# Mutating a nanobody against a DUF4406 domain-containing protein

The target is a DUF4406 domain-containing protein from uncultured Selenomonas sp.

Target sequence: MKKYYLSHPYTGNETENIASARRKKVMIQASCTDALVINPLDFFLGIDEVLTHAEVMEKAIFLLKDCDAMILCAGWQDSKGCQEEDVYAKENGIGVIPFSKWDMGACS

Starting nanobody, numbered sequentially along the chain: QVQLQESGGGLVQAGGSLRLSCAASGSDISNDLAGWYRQAPGKQREFVAISKRGLTLYAGSVKGRFTISRDNAKNTVYLQMNSLEPEDTAVYYCNVEDDDNEYWGQGTQVTVSA

In silico complex, binder last:
Amino acid sequence: MKKYYLSHPYTGNETENIASARRKKVMIQASCTDALVINPLDFFLGIDEVLTHAEVMEKAIFLLKDCDAMILCAGWQDSKGCQEEDVYAKENGIGVIPFSKWDMGACS
Amino acid sequence: QVQLQESGGGLVQAGGSLRLSCAASGSDISNDLAGWYRQAPGKQREFVAISKRGLTLYAGSVKGRFTISRDNAKNTVYLQMNSLEPEDTAVYYCNVEDDDNEYWGQGTQVTVSA
């Protein structure tokens, strides 16, 4: 079973970004039953009210480091969190797959 | 670099049907995430439907009544709206996401009269 980290923008439009990330997670899980999608937005909601960006990102990277690949969502170039995740994944040999290029029928 | 043009809106009586079209130009959107959103006056834009490579998700309020589909040869996304209700009155927007960017159309007005 593979673990995929979903890297999705959050700041600036938080309510819609949470909903969008959840829809994308559902689409990936529906197409890839032998995988687990890690959506950090579901994990850190509420914690970001009491932690700094750096503290939240340290925990996000802790999840990402053990994933088999990262799925990178549109808008990432304007997202500090997505950019940090992208840098970490590339520096640590974690494959980065744009969500638009994710092949919904090719999983497992 | 993708331009989206919605059409097919109009005035329809409750219980009626409409088909919205979203014609894309500038790039092939066959493999992109495409969807429909709507915004009623004074409300936030809300999700209606999304599609990617044969998978679809719908808002609970439209499931069973609305169908998203595609014609990739025409680079076009559709929304078939059946059993329309006055609460479906809104401006409907097409949305496409490629690797990096999100694109929106100008919207098409749908008005459902009682």

Every structure and binding outcome here is a computational prediction, not a measurement.

## Lys52Ile + Asp99Tyr + Asn101Tyr

Q: This variant is predicted to bind better than the starting nanobody. Agree or disagree?

A: Disagree; it is predicted to bind far worse. Originally, Lys52 in the binder's CDR2 loop hydrogen-bonds to the backbone of target Ser100. In CDR3, Asp99 bonds to that serine and forms a salt bridge with target Lys101, while Asn101 grazes target Ala74. Losing those polar links may matter, but the variant has no reliable pose to inspect.

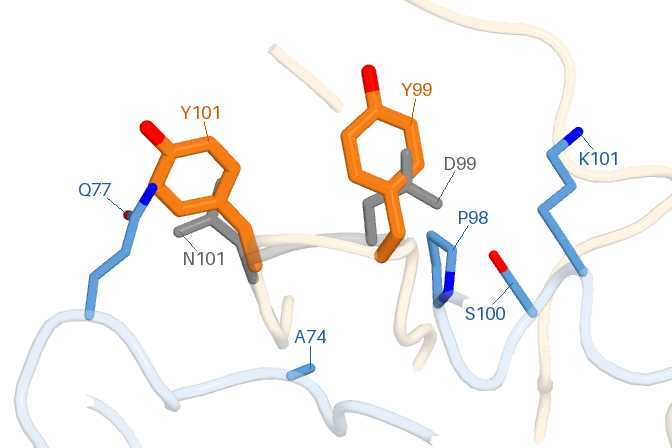
Asp99Tyr + Asn101Tyr near target Ala74, Ser100 and Lys101, with old side chains gray, new ones orange and target residues blue. Dashes in these pictures mark polar contacts in a single prediction; the text counts only contacts that most of the models share.

## Leu33Pro

Q: Does predicted binding rise after Leu33Pro?

A: No, it stays about flat. Leu33 in CDR1 rests against target Met27 and Phe99. Proline keeps Phe99 and trades Met27 for target Ser100, so a compact nonpolar ring seems adequate. The starting design stays.

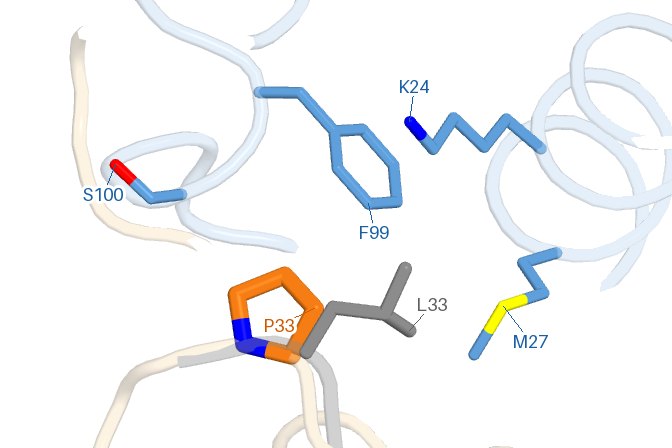
Leu33Pro beside target Met27, Phe99 and Ser100.

## Leu55Ser + Asp99Glu + Glu102Pro

Q: Would this variant bind more weakly or more strongly than the best design so far?

A: More weakly, the model suggests. Leu55 in CDR2 covers target Met27, Ser31 and Met104, which the small, polar serine hardly reaches. Glu99 holds none of aspartate's contacts, and CDR3 position 102 has no lasting contact either way. Either loss could contribute.

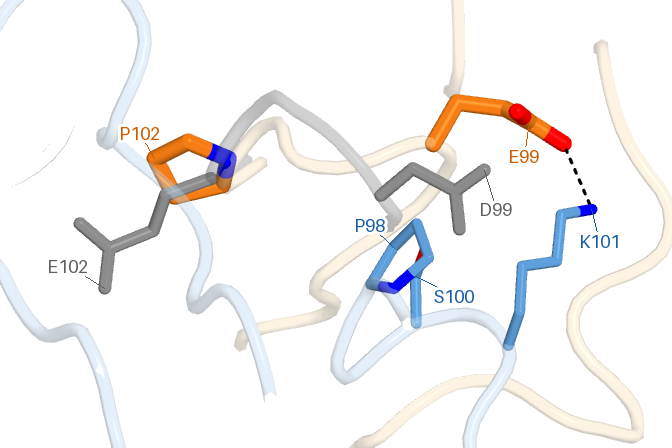
Asp99Glu + Glu102Pro with target Pro98, Ser100 and Lys101.

## Leu33Phe + Lys52Arg + Arg53Ser

Q: Would these mutations be a step backward?

A: Yes, predicted binding worsens sharply. Binder Leu33 and Lys52 both lie against target Phe99, and both replacements are bulkier. Serine also removes the charge that CDR2's Arg53 pairs with target Asp103. Crowding is plausible, but without a trustworthy pose the cause stays open.

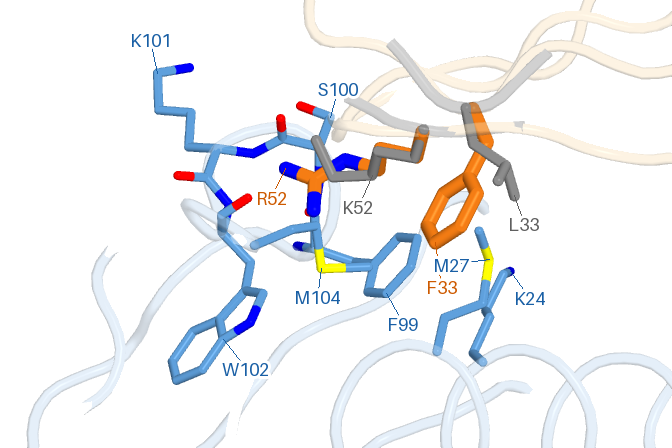
Lys52Arg + Leu33Phe, laid onto the earlier design's pose, near target Met27, Phe99 and Met104.

## Ile50Val

Q: Is Ile50Val predicted to be affinity-enhancing, affinity-reducing or neutral?

A: Neutral. Ile50 in CDR2 leans on target Arg23 and Met27. Valine, one carbon smaller, only brushes them, yet the looser fit seems tolerated. Isoleucine stays.

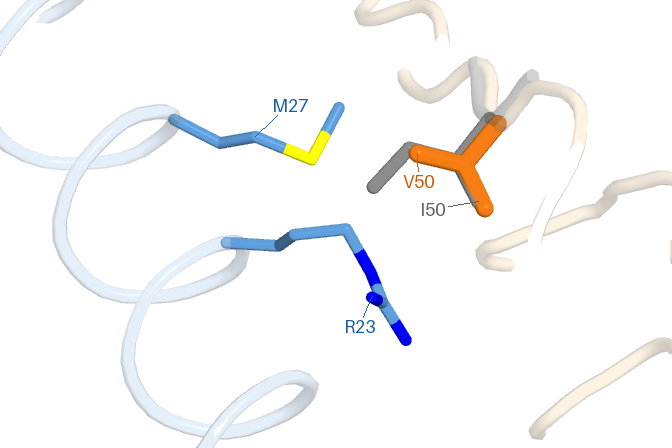
Ile50Val next to target Arg23 and Met27.

## Lys52Ile + Leu57Glu + Asn101Ser

Q: This variant should outperform the best design so far. Agree or disagree?

A: Disagree; modelled binding is worse. Ile52 still touches target Ser100 but cannot hydrogen-bond through its side chain. Leu57 in CDR2 sits on the target helix bearing Arg23, Val26 and Met27, and glutamate loses that grip. Ser101, like asparagine, is marginal, so the CDR2 changes are the likelier causes.

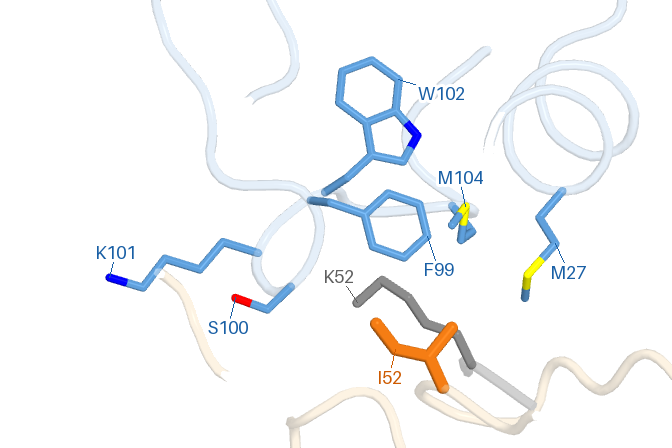
Lys52Ile with target Phe99, Ser100 and Met104.

## Leu55Ile + Asn101Tyr

Q: Does predicted binding rise with this pair?

A: Yes, it rises, and this becomes the best design so far. Ile55 keeps target Met27 but has less contact with Ser31 and Met104 than leucine had. Tyr101 skims target Gly75 and Gln77 as well as Ala74. These contacts do not clearly explain the gain, and neither mutation can claim it alone.

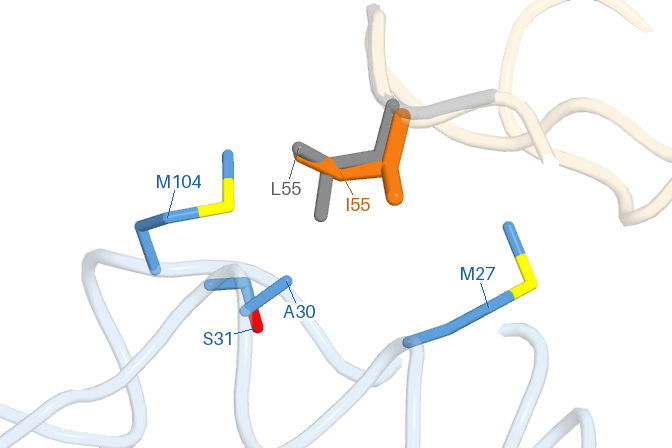
Leu55Ile among target Met27, Ala30, Ser31 and Met104.

## Lys52Ile + Ile55Leu + Asp98Ser

Q: Should we expect weaker or stronger binding from this variant?

A: Much weaker, most likely. Ile52 moves toward target Met27 and Met104, losing lysine's bond to the Ser100 backbone. Leu55 swaps target Met27 for Ser31 and Met104, and Ser98 in CDR3 loses aspartate's faint contacts. Binder Asp99 also drops a hydrogen bond to target Ser100, suggesting that the polar network there suffers.

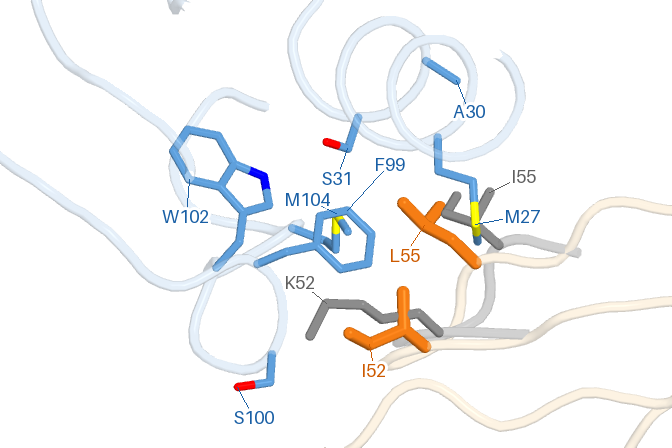
Lys52Ile + Ile55Leu near target Met27, Ser100 and Met104.

## Asp99Glu + Tyr101Leu

Q: Would this pair set the binder back?

A: No, the prediction is more like standing still. The longer Glu99 only grazes target Ser100 and Lys101, and Leu101 just reaches target Ala74. New packing by binder Lys52 and Arg53 on target Met104, and by Asp100 on target Trp76, may compensate. Neither mutation is kept.

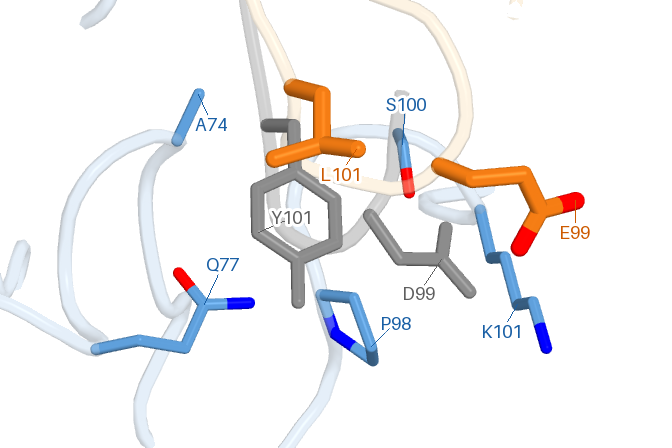
Asp99Glu + Tyr101Leu with target Ala74, Gln77, Ser100 and Lys101.

## Asp32Leu + Gly54Arg + Glu102Lys

Q: How does the model classify this variant: affinity-enhancing, affinity-reducing or neutral?

A: Affinity-enhancing, so all three mutations carry forward. Position 32 in CDR1 still only brushes target Ser100, and position 54 in CDR2 still has no stable partner. Lys102 replaces a glancing contact with target Ala74 by sitting near target Lys24, a like charge. The binder becomes more positive, but its contacts do not explain the improvement.

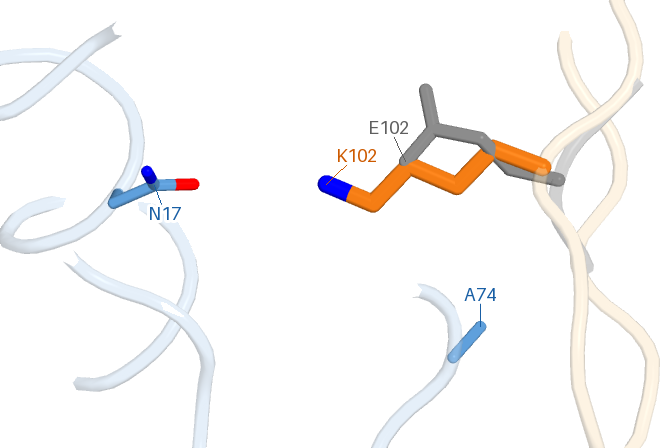
Glu102Lys with target Asn17 and Ala74.

## Ser51Ile + Glu97Gln + Tyr101Ser

Q: This variant is predicted to beat the best design so far. Agree or disagree?

A: Disagree; it comes out worse. Glu97 in CDR3 forms a salt bridge with target Lys24, which neutral glutamine reduces to a hydrogen bond. Ser101 loses the bond that Tyr101 now makes to target Gln77. CDR2 position 51 grazes target Met27 either way, so the weakened polar links are the likelier explanation.

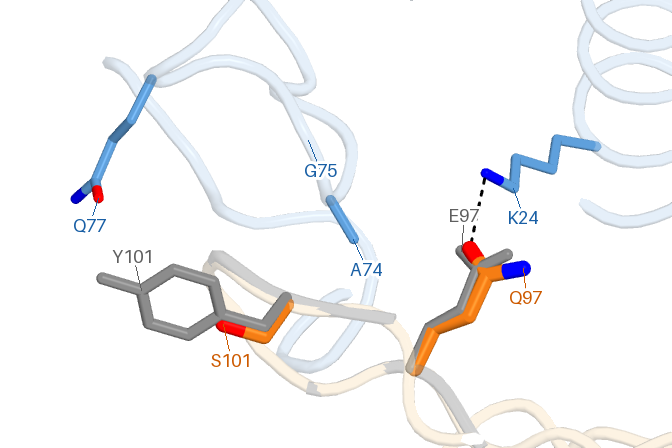
Glu97Gln + Tyr101Ser near target Lys24, Ala74 and Gln77.

## Asp98Ser + Asp99Val

Q: Does computed binding rise after these mutations?

A: No, it falls. Binder position 98 remains peripheral. Val99 keeps the backbone bond to target Ser100 and packs against Pro98 and Lys101, but has no carboxylate for the side-chain bond or salt bridge. Nonpolar contact appears to be a poor substitute.

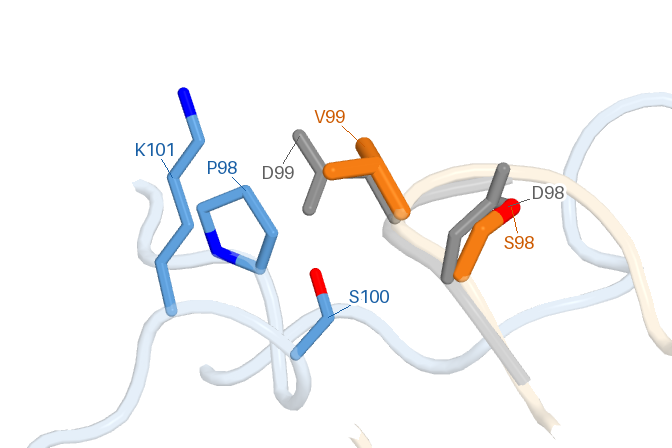
Asp99Val + Asp98Ser beside target Pro98, Ser100 and Lys101.

## Leu33Val + Asp99Ile

Q: Would this variant be the weaker or the stronger binder?

A: Far weaker, by prediction. The shorter Val33 holds target Phe99 but misses Met27. Ile99 touches target Pro98 and Lys101, losing the salt bridge and the bonds to Ser100. Since Leu33Pro gave up Met27 harmlessly, position 99 is the stronger suspect.

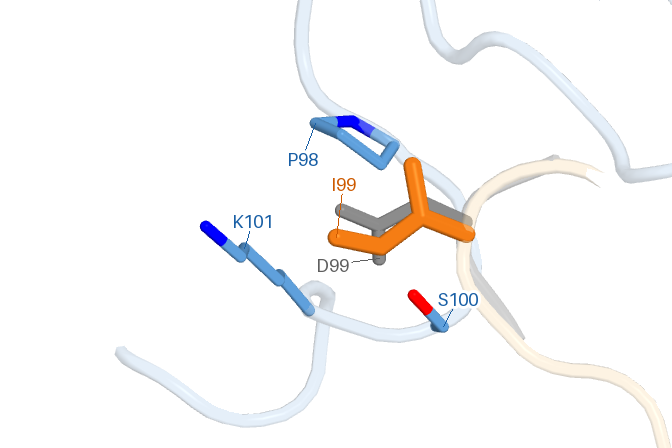
Asp99Ile with target Pro98, Ser100 and Lys101.

## Leu57Glu + Lys102Glu

Q: Would these two glutamates be a step backward?

A: Yes, modelled binding worsens. Glu57 touches target Arg23 and Val26 but loses Met27 and forms no salt bridge with the arginine. Glu102 removes the like-charge pairing with target Lys24 and grazes Ala74. Both Leu57Glu variants fare worse, hinting that this helix prefers a hydrophobic partner.

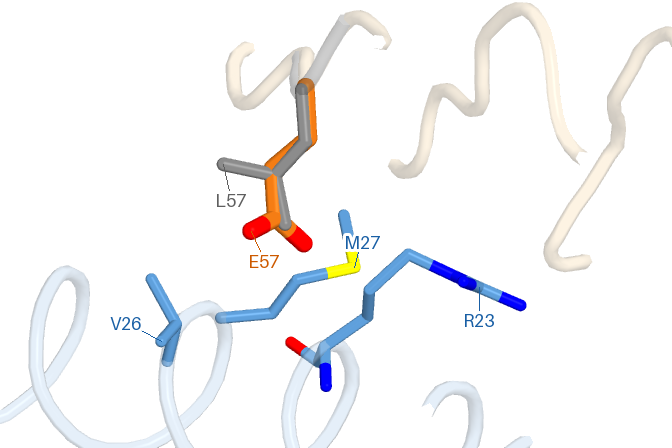
Leu57Glu against target Arg23, Val26 and Met27.

## Leu32Tyr + Asp99Ser

Q: Is this pair expected to be affinity-enhancing, affinity-reducing or neutral?

A: Affinity-reducing. Tyr32 loses leucine's slight touch on target Ser100. Ser99 preserves the hydrogen bonds to that residue but gives up target Pro98 and the Lys101 salt bridge, suggesting that a hydroxyl does only part of aspartate's job.

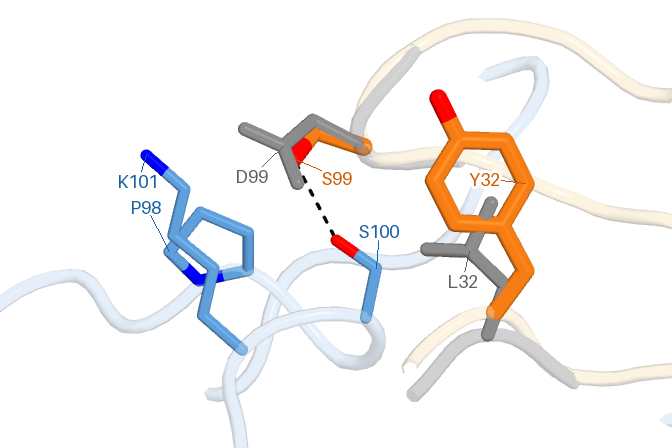
Asp99Ser + Leu32Tyr near target Pro98, Ser100 and Lys101.

## Asp100Tyr

Q: Asp100Tyr should bind better than the best design so far. Agree or disagree?

A: Disagree; the predictions are about equal. This CDR3 position keeps its backbone bond to target Gly75, while ring packing replaces a hydrogen bond to Trp76. Binder Asp99 gains a backbone bond to target Trp76, and Tyr101 loses its bond to target Gln77. The trades apparently cancel, and aspartate stays.

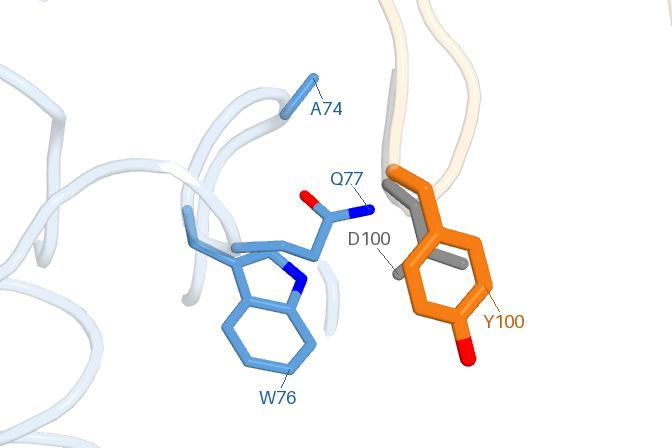
Asp100Tyr beside target Ala74, Trp76 and Gln77.

## Leu33Phe + Asp99Ser + Asp100Leu

Q: Does predicted binding rise for this variant?

A: No, it falls steeply. Phe33 adds target Lys24 to leucine's contacts. Ser99 bonds through its backbone to target Trp76 and Ser100 but lacks the Lys101 salt bridge. Leu100 packs much as tyrosine did, and binder Tyr101 again loses its bond to target Gln77. Added packing seems unable to offset the polar losses.

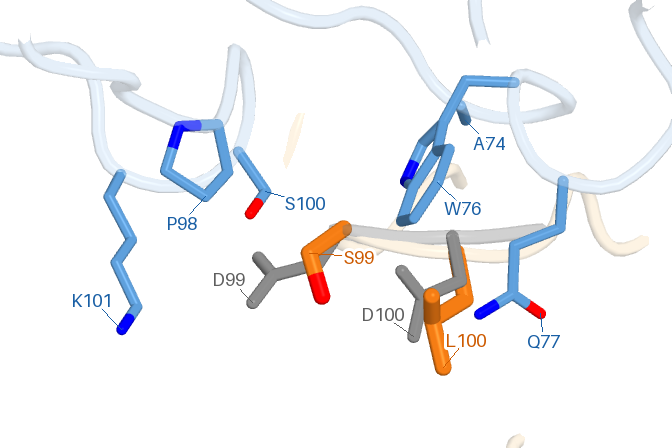
Asp99Ser + Asp100Leu with target Trp76, Gln77, Ser100 and Lys101.

## Arg53Gly

Q: Would Arg53Gly bind more weakly or more strongly than the best design so far?

A: More strongly, according to the model, and it is kept. Glycine gives up the salt bridge with target Asp103 and most contact with Met104. However, binder Lys52 now packs against target Trp102, and Ile55 against target Met104. Removing the side chain may let CDR2 settle closer, outweighing the lost charge pair.

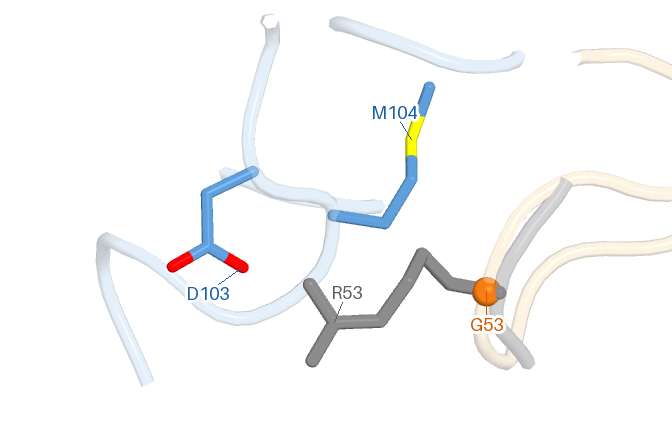
Arg53Gly near target Asp103 and Met104.

## Asn31Leu + Ser51Tyr + Lys52Tyr

Q: Would this combination be a step backward?

A: Yes, a large one in predicted binding. Leu31 in CDR1 and Tyr51 stay marginal, brushing target Ser100 and Met27 respectively. Tyr52 keeps the bond to the target Ser100 backbone and gains Met27, but loses Phe99 and both the packing and bond to Trp102. Binder Leu33 and Ile50 also shed contacts, perhaps displaced by the new rings.

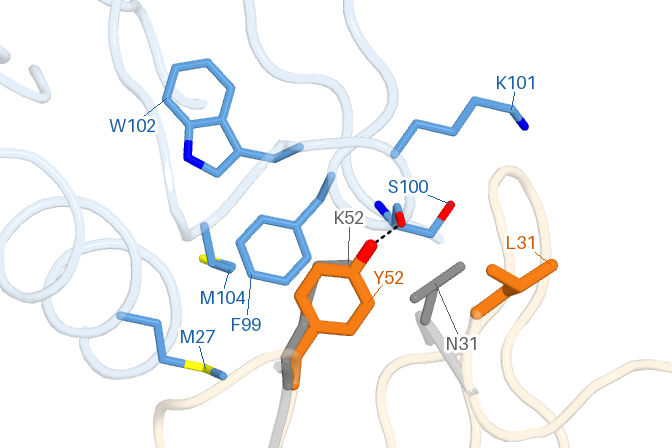
Lys52Tyr + Asn31Leu with target Met27, Phe99, Ser100 and Trp102.

## What this target wants from a binder

The best design overall carries Asp32Leu + Arg53Gly + Gly54Arg + Leu55Ile + Asn101Tyr + Glu102Lys. It is predicted to bind far better than the start, with a confidently modelled interface.

Final sequence: QVQLQESGGGLVQAGGSLRLSCAASGSDISNLLAGWYRQAPGKQREFVAISKGRITLYAGSVKGRFTISRDNAKNTVYLQMNSLEPEDTAVYYCNVEDDDYKYWGQGTQVTVSA

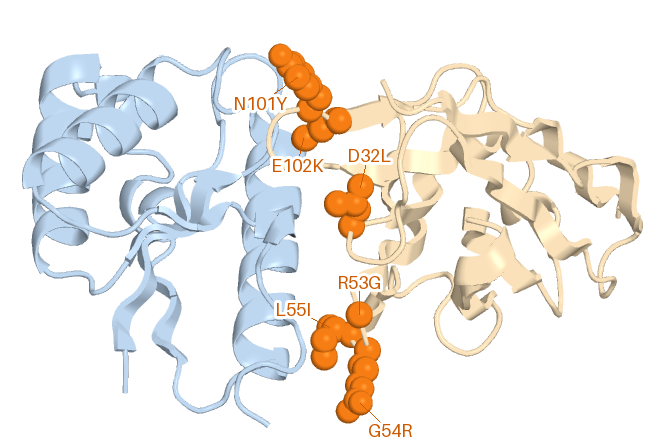
The final complex, with the target pale blue, the binder pale orange and side chains that differ from the start as orange spheres.

The predictions favor hydrophobic cover for the target helix around Met27, supplied by binder Leu33, Ile50, Ile55 and Leu57. Proline at 33 and valine at 50 are tolerated. Framework residues Tyr37 and Phe47, never varied, hold target Arg23.

In CDR2, they favor Lys52, whose long, flexible chain packs along target Phe99, Ser100, Trp102 and Met104 while bonding to the backbone. Every variant replacing it fares worse, though always alongside other mutations. Next door, glycine beats arginine at 53.

In CDR3, they favor acids at 97 and 99, facing target Lys24 and Lys101; only glutamate ever replaces Asp99 without a net loss, and only once. Position 100 bonds to target Gly75 through its backbone and accepts aspartate or tyrosine, while Tyr101 reaches target Gln77. Leu32, Arg54 and Lys102 help as a group, for unclear reasons.

The changes to avoid, judging from variants with several mutations, are replacing Lys52, removing the charge at 97 or 99, and putting serine at 55, glutamate at 57 or phenylalanine at 33.